The target was a bacterial PsbP C-terminal domain-containing protein.

Target sequence: MQRCSTGRLLLYLLISGLITLQGCSAKEQSMQGMKVGLHIDAVLEFVTEYPLDWSKDRRVVYGTNDGEVRWTYPDDAKIMLRVLSYERPAEISSPAQRLTRELPDYPGQNILVSEKELLPAGEAVHLTAQTPKADVEAYQLTTTSRNYTIALIVPRETLAEYKVMMSEIIQSFNFVE

Starting antibody Fv, numbered sequentially along each chain: VH: EVQLVESGGGLVQPGGSLRLSCAASGFTLSDHEMHWVRQAPGKGLEWVASIVSSYGITSYADSVKGRFTISADTSKNTAYLQMNSLRAEDTAVYYCARHQFNRLLYWGQGTLVTVSS VL: DIQMTQSPSSLSASVGDRVTITCRASQSTNRLPAWYQQKPGKAPKLLIYSASNLQSGVPSRFSGSRSGTDFTLTISSLQPEDFATYYCQQAGLFTFTFGQGTKVEIK

The two are predicted to dock like this:
Amino acid sequence: MQRCSTGRLLLYLLISGLITLQGCSAKEQSMQGMKVGLHIDAVLEFVTEYPLDWSKDRRVVYGTNDGEVRWTYPDDAKIMLRVLSYERPAEISSPAQRLTRELPDYPGQNILVSEKELLPAGEAVHLTAQTPKADVEAYQLTTTSRNYTIALIVPRETLAEYKVMMSEIIQSFNFVE
Amino acid sequence: EVQLVESGGGLVQPGGSLRLSCAASGFTLSDHEMHWVRQAPGKGLEWVASIVSSYGITSYADSVKGRFTISADTSKNTAYLQMNSLRAEDTAVYYCARHQFNRLLYWGQGTLVTVSS
Amino acid sequence: DIQMTQSPSSLSASVGDRVTITCRASQSTNRLPAWYQQKPGKAPKLLIYSASNLQSGVPSRFSGSRSGTDFTLTISSLQPEDFATYYCQQAGLFTFTFGQGTKVEIK
């Protein structure tokens, strides 16, 4: 799996004839060539598949069904998959306000909220956000009593490269009863 | 390289029993959702059973519930299908397959079970 | 459980023809199907996943689409190696359901 820095093509055009393209091409990330793990969480009440080689960190708030599972890429870049589950608050918030509260370390400057999507787990709101540290793609689901957010955090300006991977992961996400 | 190799098929009389094996290589079987799918001669594919052995989860098609048992041995990286009270309609090629993202991406080559007097 | 009804059960076609196979779910579903090709004596091979995504190594003449509960596999220009039986598949939680199959034969 190879990555190139953003702006590869633009730099080529700006330095006419003197720049070679970087020695790699941007590649769409997918799970098809990766080892895959299965996570089934009886406390947070969800199931998903995930990249097996990523480091798992699970936190559950003692005495509740609230918590988070994080899967972090092991190389230089901080690439992270997060599943958050918590009791649905009484106060209604917009999807963008909700995302800002859920991911306080990634304050979005351009949060785009897409039309609702129908996932195996139900209707979800799809969001993308650009932040100073990273880009975020997220899916928000709400049950009668709980909020769930599945978020992929990737290097700035690389979100399009992870579209297939996120689609594969979110298709594997579901609730367990 | 992911590989699945089925074995243990053969001829058995109605009411008899047979155990199929699915030897896995290139991945840790207990970390995956494993399936048995069968195909009667000249007919279509029929899902039979699944297991996620690290979580103790099993599921069965209605046509085999109470007669078939799926299991796994993690030390041998092998899944099993124990088939009891066999009937003529259980005659089929039995495939082992591994689930990935709501599809069966990897398949074995199948083992034939014939239930006949 | 969701049943998958596949049509037609068989069809005859010539090399170069456009072929369309339809699979209908018995009720509304948010789960997207997969499509498999099977040749005699061989295990099924995944072609399409999540209704429209092409599996790695599958020729671009294969495509999939969705309209409501109807899912379609299309072969834009049939090749000699495409004469086979095709199955749609729906996933449940830890379960699977297959369509009855469509045999594509030489005319």

Nothing was measured in the lab: all structures were computed, and each effect was judged from a prediction model's score for the interface.

## Light N30L

Light Asn30, in CDR-L1, packed against target Leu118, Leu119 and Pro120 and hydrogen-bonded to the backbone of the latter two. N30L was predicted to diminish binding, so the starting design remained the running best. The variant could not be placed reliably on the target. Leucine is similar in size but has no amide, which suggested that this loop needed a polar partner for its backbone.

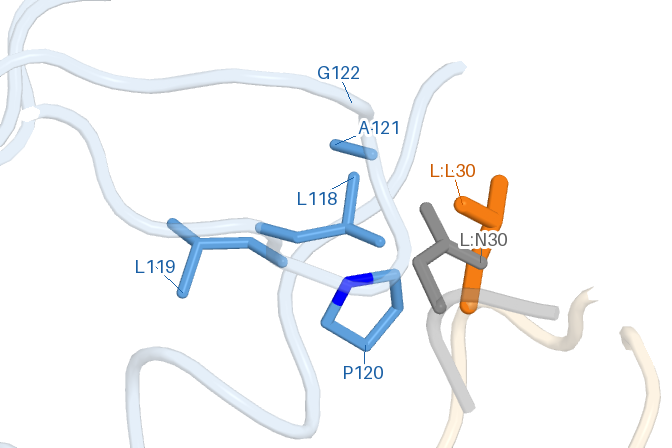
Light N30L beside target Leu118 to Gly122, with the old side chain in gray, the new one in orange and target residues in blue. Here and below, any dashes link polar atoms that lie close in one sampled model; only those that persist from model to model count as bonds in the text.

## Heavy Y55L

Heavy Tyr55, in CDR-H2, lay against target Ile40 and hydrogen-bonded to the backbone of Leu38 and Ile40. Y55L was expected to reduce affinity sharply and was discarded. The model found no dependable binding arrangement. Leucine lacks both the ring and the hydroxyl, and probably could not engage this target strand as tyrosine had.

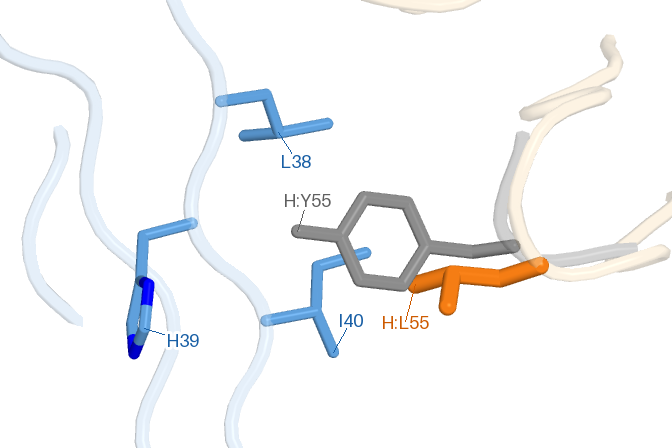
Heavy Y55L with target Leu38, His39 and Ile40.

## Light F96V

Light Phe96, in CDR-L3, had no consistent contact with the target. F96V was predicted to boost binding and became the running best. Valine made no steady contact either, and light Asn30 lost its hydrogen bond to the target Pro120 backbone. The contacts did not explain the gain.

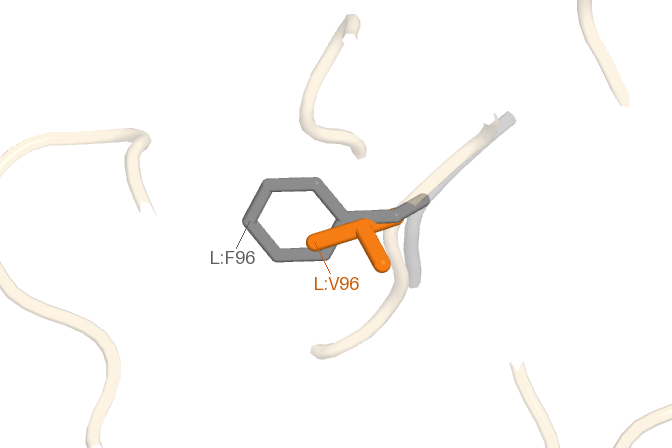
Light F96V, with no target residue near enough to be drawn.

## Heavy H99Y

Heavy His99, in CDR-H3, only grazed target Glu49. The H99Y variant was inferior by the score and was dropped. Tyrosine had equally marginal contact with Glu49, so the larger ring added nothing visible, and the cause of the decline was unclear.

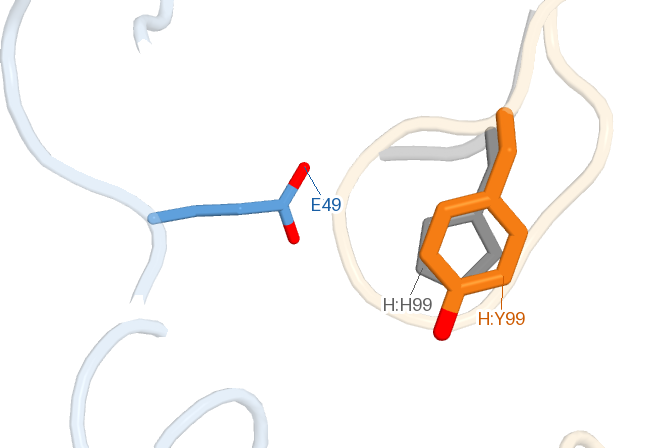
Heavy H99Y near target Glu49.

## Heavy Y55F

Y55F removed only the hydroxyl from heavy Tyr55, which packed on target Ile40 and bonded to the Leu38 and Ile40 backbone. The variant was predicted to bind more weakly, and tyrosine stayed. Phenylalanine preserved the packing but lost both hydrogen bonds. Together with the steeper fall for leucine, this implied that ring and hydroxyl each contributed.

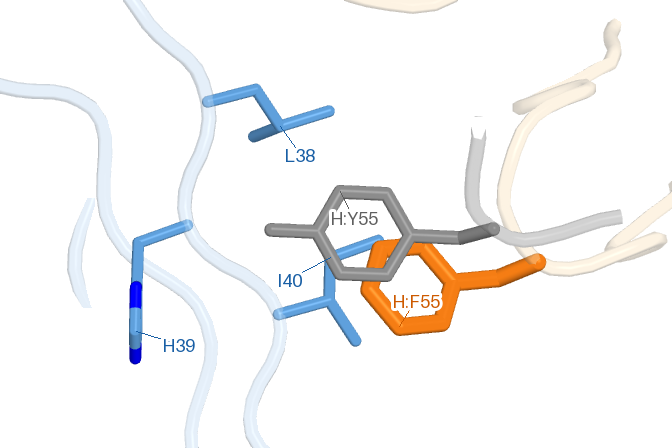
Heavy Y55F alongside target Leu38, His39 and Ile40.

## Heavy F101L

Heavy Phe101, in CDR-H3, contacted target Met31, Val36, Glu49, Glu168, Ile169 and Ser172, and its backbone hydrogen-bonded to Glu49. F101L was expected to enhance affinity and joined light F96V in the running best. Leucine gave up Ile169 and Ser172 but retained the rest, including the hydrogen bond. A smaller, more flexible hydrophobic side chain may have fitted this site with less crowding.

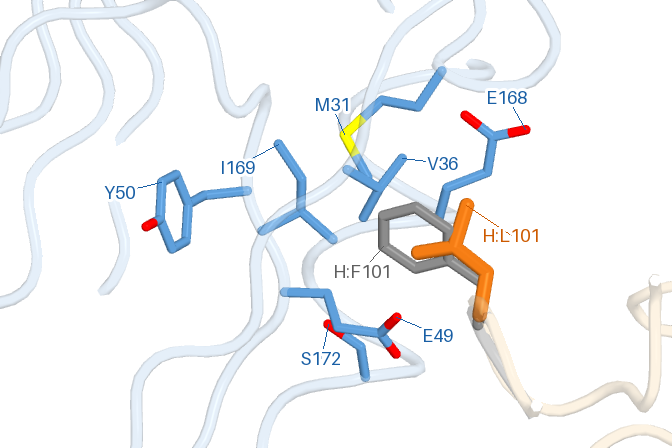
Heavy F101L among target residues including Met31, Val36, Glu49 and Glu168.

## Heavy N102P

Heavy Asn102, in CDR-H3, hydrogen-bonded to the backbone of target Gln171. N102P was predicted to diminish binding severely and was rejected. No trustworthy model of the complex emerged. Proline cannot donate a hydrogen bond and restricts the backbone, so it may have distorted the loop carrying heavy Leu101.

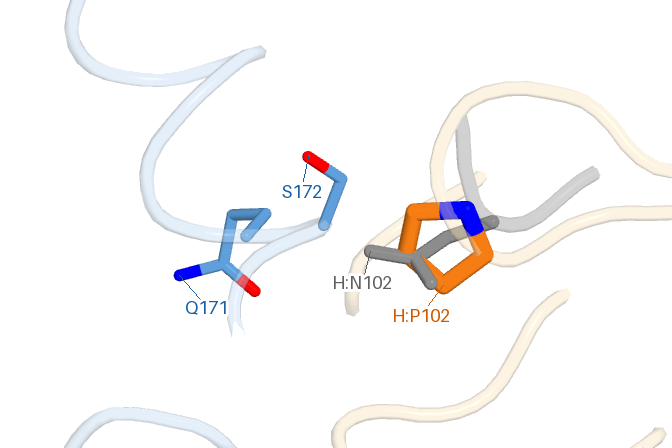
Heavy N102P next to target Gln171 and Ser172.

## Light R31Y

Light Arg31, in CDR-L1, rested against target Pro120. With R31Y the antibody was predicted to bind more tightly, and the substitution was carried forward. Tyrosine kept the Pro120 contact and added a hydrogen bond to target Asn174, while the backbones of light Asn30 and Leu32 gained bonds to target Gln171. Aromatic rings pack well on proline, and the added bond probably helped seat the whole loop.

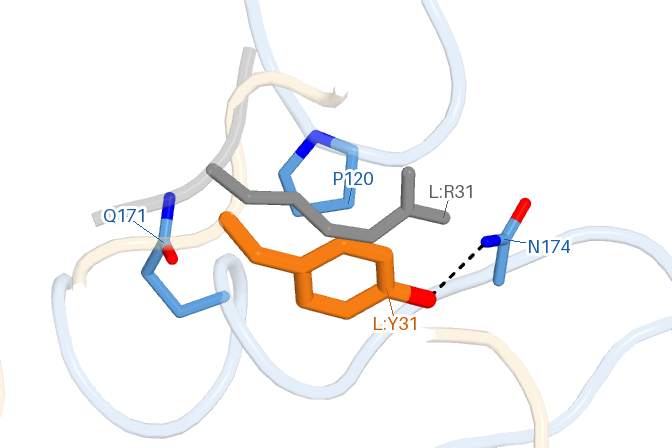
Light R31Y with target Pro120, Gln171 and Asn174.

## Light Y49N

Light Tyr49, a framework residue, both packed against and hydrogen-bonded to target Gln32. Y49N left predicted binding essentially unchanged and was not adopted. Asparagine maintained the hydrogen bond without the packing, and light Ser56 lost a backbone bond to Gln32. A small polar group appeared to be sufficient here.

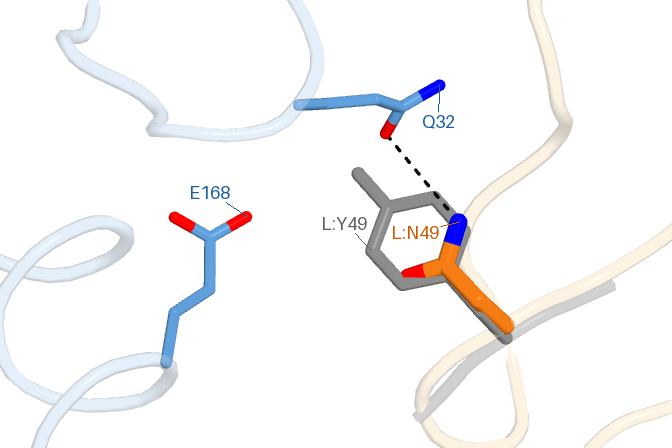
Light Y49N near target Gln32 and Glu168.

## Heavy L101Y

Heavy Leu101 sat against target Met31, Val36, Glu49 and Glu168, with a backbone bond to Glu49. L101Y was far inferior by the score, so leucine was retained. Tyrosine kept these contacts and reached target Ser172, and heavy His32 gained a bond to the target Val36 backbone. However, light Asn30 lost its bond to target Gln171, and light Phe94 lost contact with target Val176. The bulkier, more polar ring probably fitted poorly and shifted the light chain's hold.

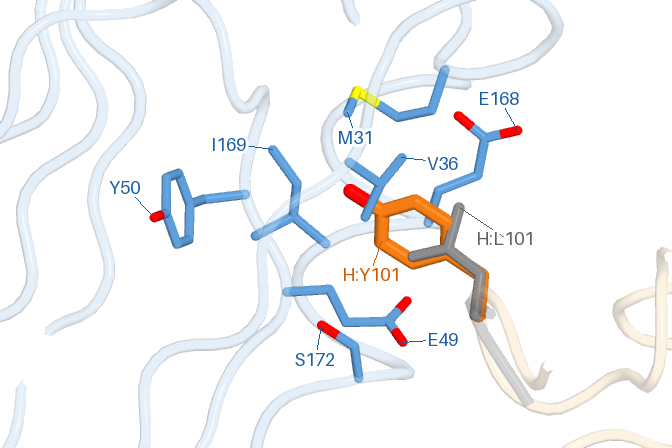
Heavy L101Y among target residues including Met31, Val36, Glu49, Glu168 and Ser172.

## Light Y31W

Light Tyr31 packed on target Pro120 and hydrogen-bonded to Asn174. Y31W was expected to reduce affinity and was set aside. Tryptophan still touched Pro120, and light Tyr49 gained contact with target Glu168, but the Asn174 bond and the bond from light Asn30 to target Gln171 disappeared. A larger ring apparently could not replace a well-placed hydroxyl.

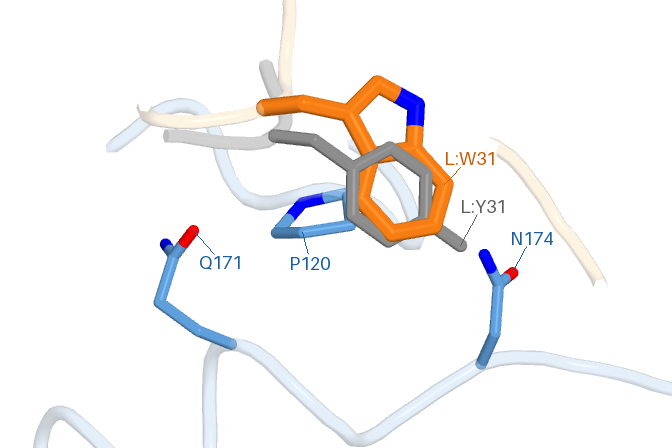
Light Y31W with target Pro120, Gln171 and Asn174.

## Heavy N102I

N102I put a branched hydrophobic residue in place of heavy Asn102, which bonded to the target Gln171 backbone. The variant was comparable by the score, and the running best kept asparagine. Isoleucine exchanged the hydrogen bond for packing against target Gln171 and Ser172. The bond thus seemed replaceable, which pointed to backbone restriction as the likelier problem with proline.

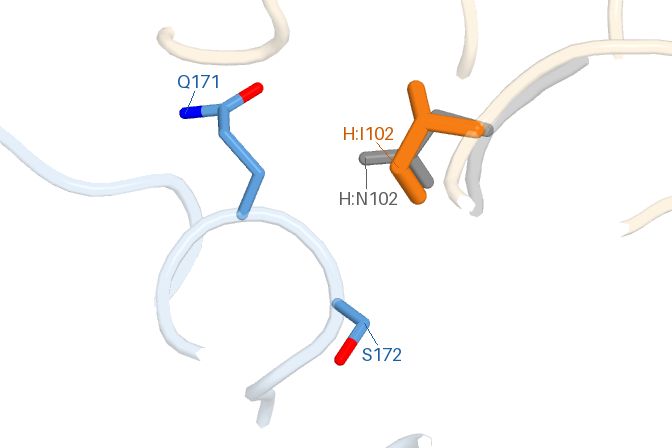
Heavy N102I beside target Gln171 and Ser172.

## Light Y31M

Y31M placed a flexible, nonpolar side chain where light Tyr31 contacted target Pro120 and Asn174. It was predicted to diminish binding, and tyrosine remained. Methionine reached Pro120 but made no bond to Asn174, and light Asn30 and Leu32 both lost their backbone bonds to target Gln171. All four residues tried here touched Pro120, so tyrosine's advantage probably came from its hydrogen bond.

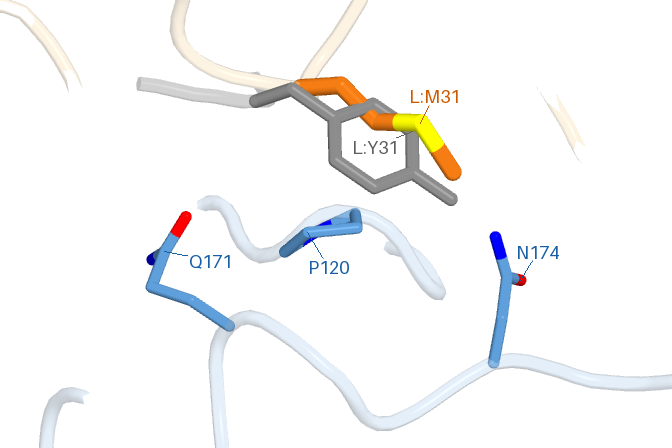
Light Y31M near target Pro120, Gln171 and Asn174.

## Light Q55L

Light Gln55, in CDR-L2, had hydrogen-bonded to target Gln32 in the starting design but only brushed it in the running best. Q55L had no appreciable effect on expected affinity and was not kept. Leucine packed against Gln32, suggesting that extra nonpolar contact there was worth little.

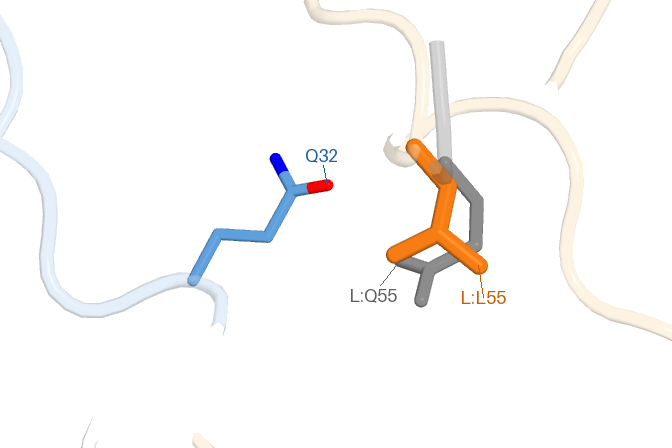
Light Q55L beside target Gln32.

## Light N30Y

Light Asn30 packed on target Leu118, Leu119 and Pro120, bonded to the Leu119 backbone, and used its own backbone to bond to target Gln171. The N30Y variant was predicted to bind much more weakly and was discarded. Tyrosine retained only the Pro120 contact. Its ring was probably too large to nestle against the loop, and, like leucine, it lacked the short amide suited to that backbone.

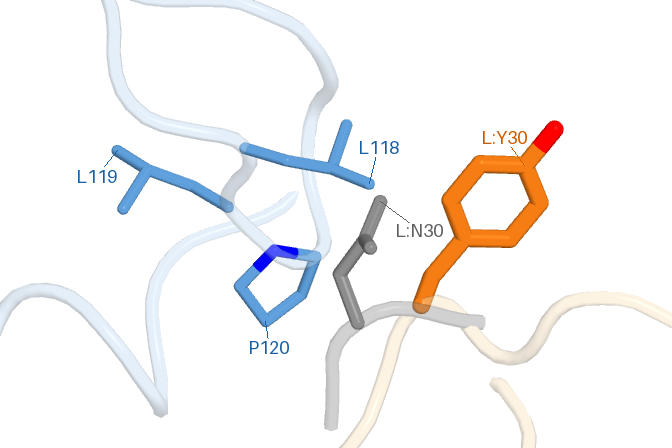
Light N30Y with target Leu118, Leu119 and Pro120.

## Resulting design and target preferences

The best design combined heavy F101L with light R31Y and F96V. It was far superior to the start by the score, and its interface was modelled with confidence.

Final sequence: VH: EVQLVESGGGLVQPGGSLRLSCAASGFTLSDHEMHWVRQAPGKGLEWVASIVSSYGITSYADSVKGRFTISADTSKNTAYLQMNSLRAEDTAVYYCARHQLNRLLYWGQGTLVTVSS VL: DIQMTQSPSSLSASVGDRVTITCRASQSTNYLPAWYQQKPGKAPKLLIYSASNLQSGVPSRFSGSRSGTDFTLTISSLQPEDFATYYCQQAGLFTVTFGQGTKVEIK

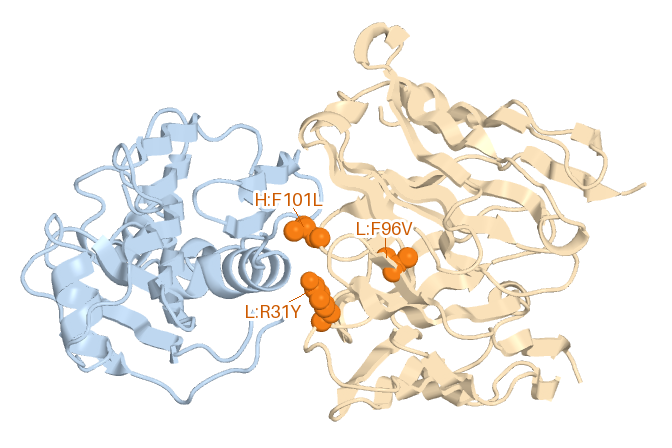
The final complex, with the target in pale blue, the binder in pale orange and side chains that differ from the start as orange spheres.

The predictions favored a medium-sized aliphatic residue at heavy 101, facing target Met31, Val36, Glu49 and Glu168, where leucine outperformed both aromatic residues despite touching less of the target. In CDR-L1 they favored a compact amide at light 30 against the target Leu118 to Pro120 loop, and tyrosine at light 31 to span Pro120 and Asn174. Tyrosine was also preferred at heavy 55, although only its packing on target Ile40 persisted in the final model. Heavy Val52 and Ile57 and light Phe94 added hydrophobic contact around Ile40 but were not varied. Valine was favored over phenylalanine at light 96, for reasons the contacts did not reveal.

Heavy 102 tolerated asparagine or isoleucine, and light 49 and 55 each accepted the one alternative tried. The predictions argued against proline at heavy 102, tyrosine at heavy 99 or 101, and substitutions that removed the amide of light Asn30 or the hydroxyl of light Tyr31 or heavy Tyr55.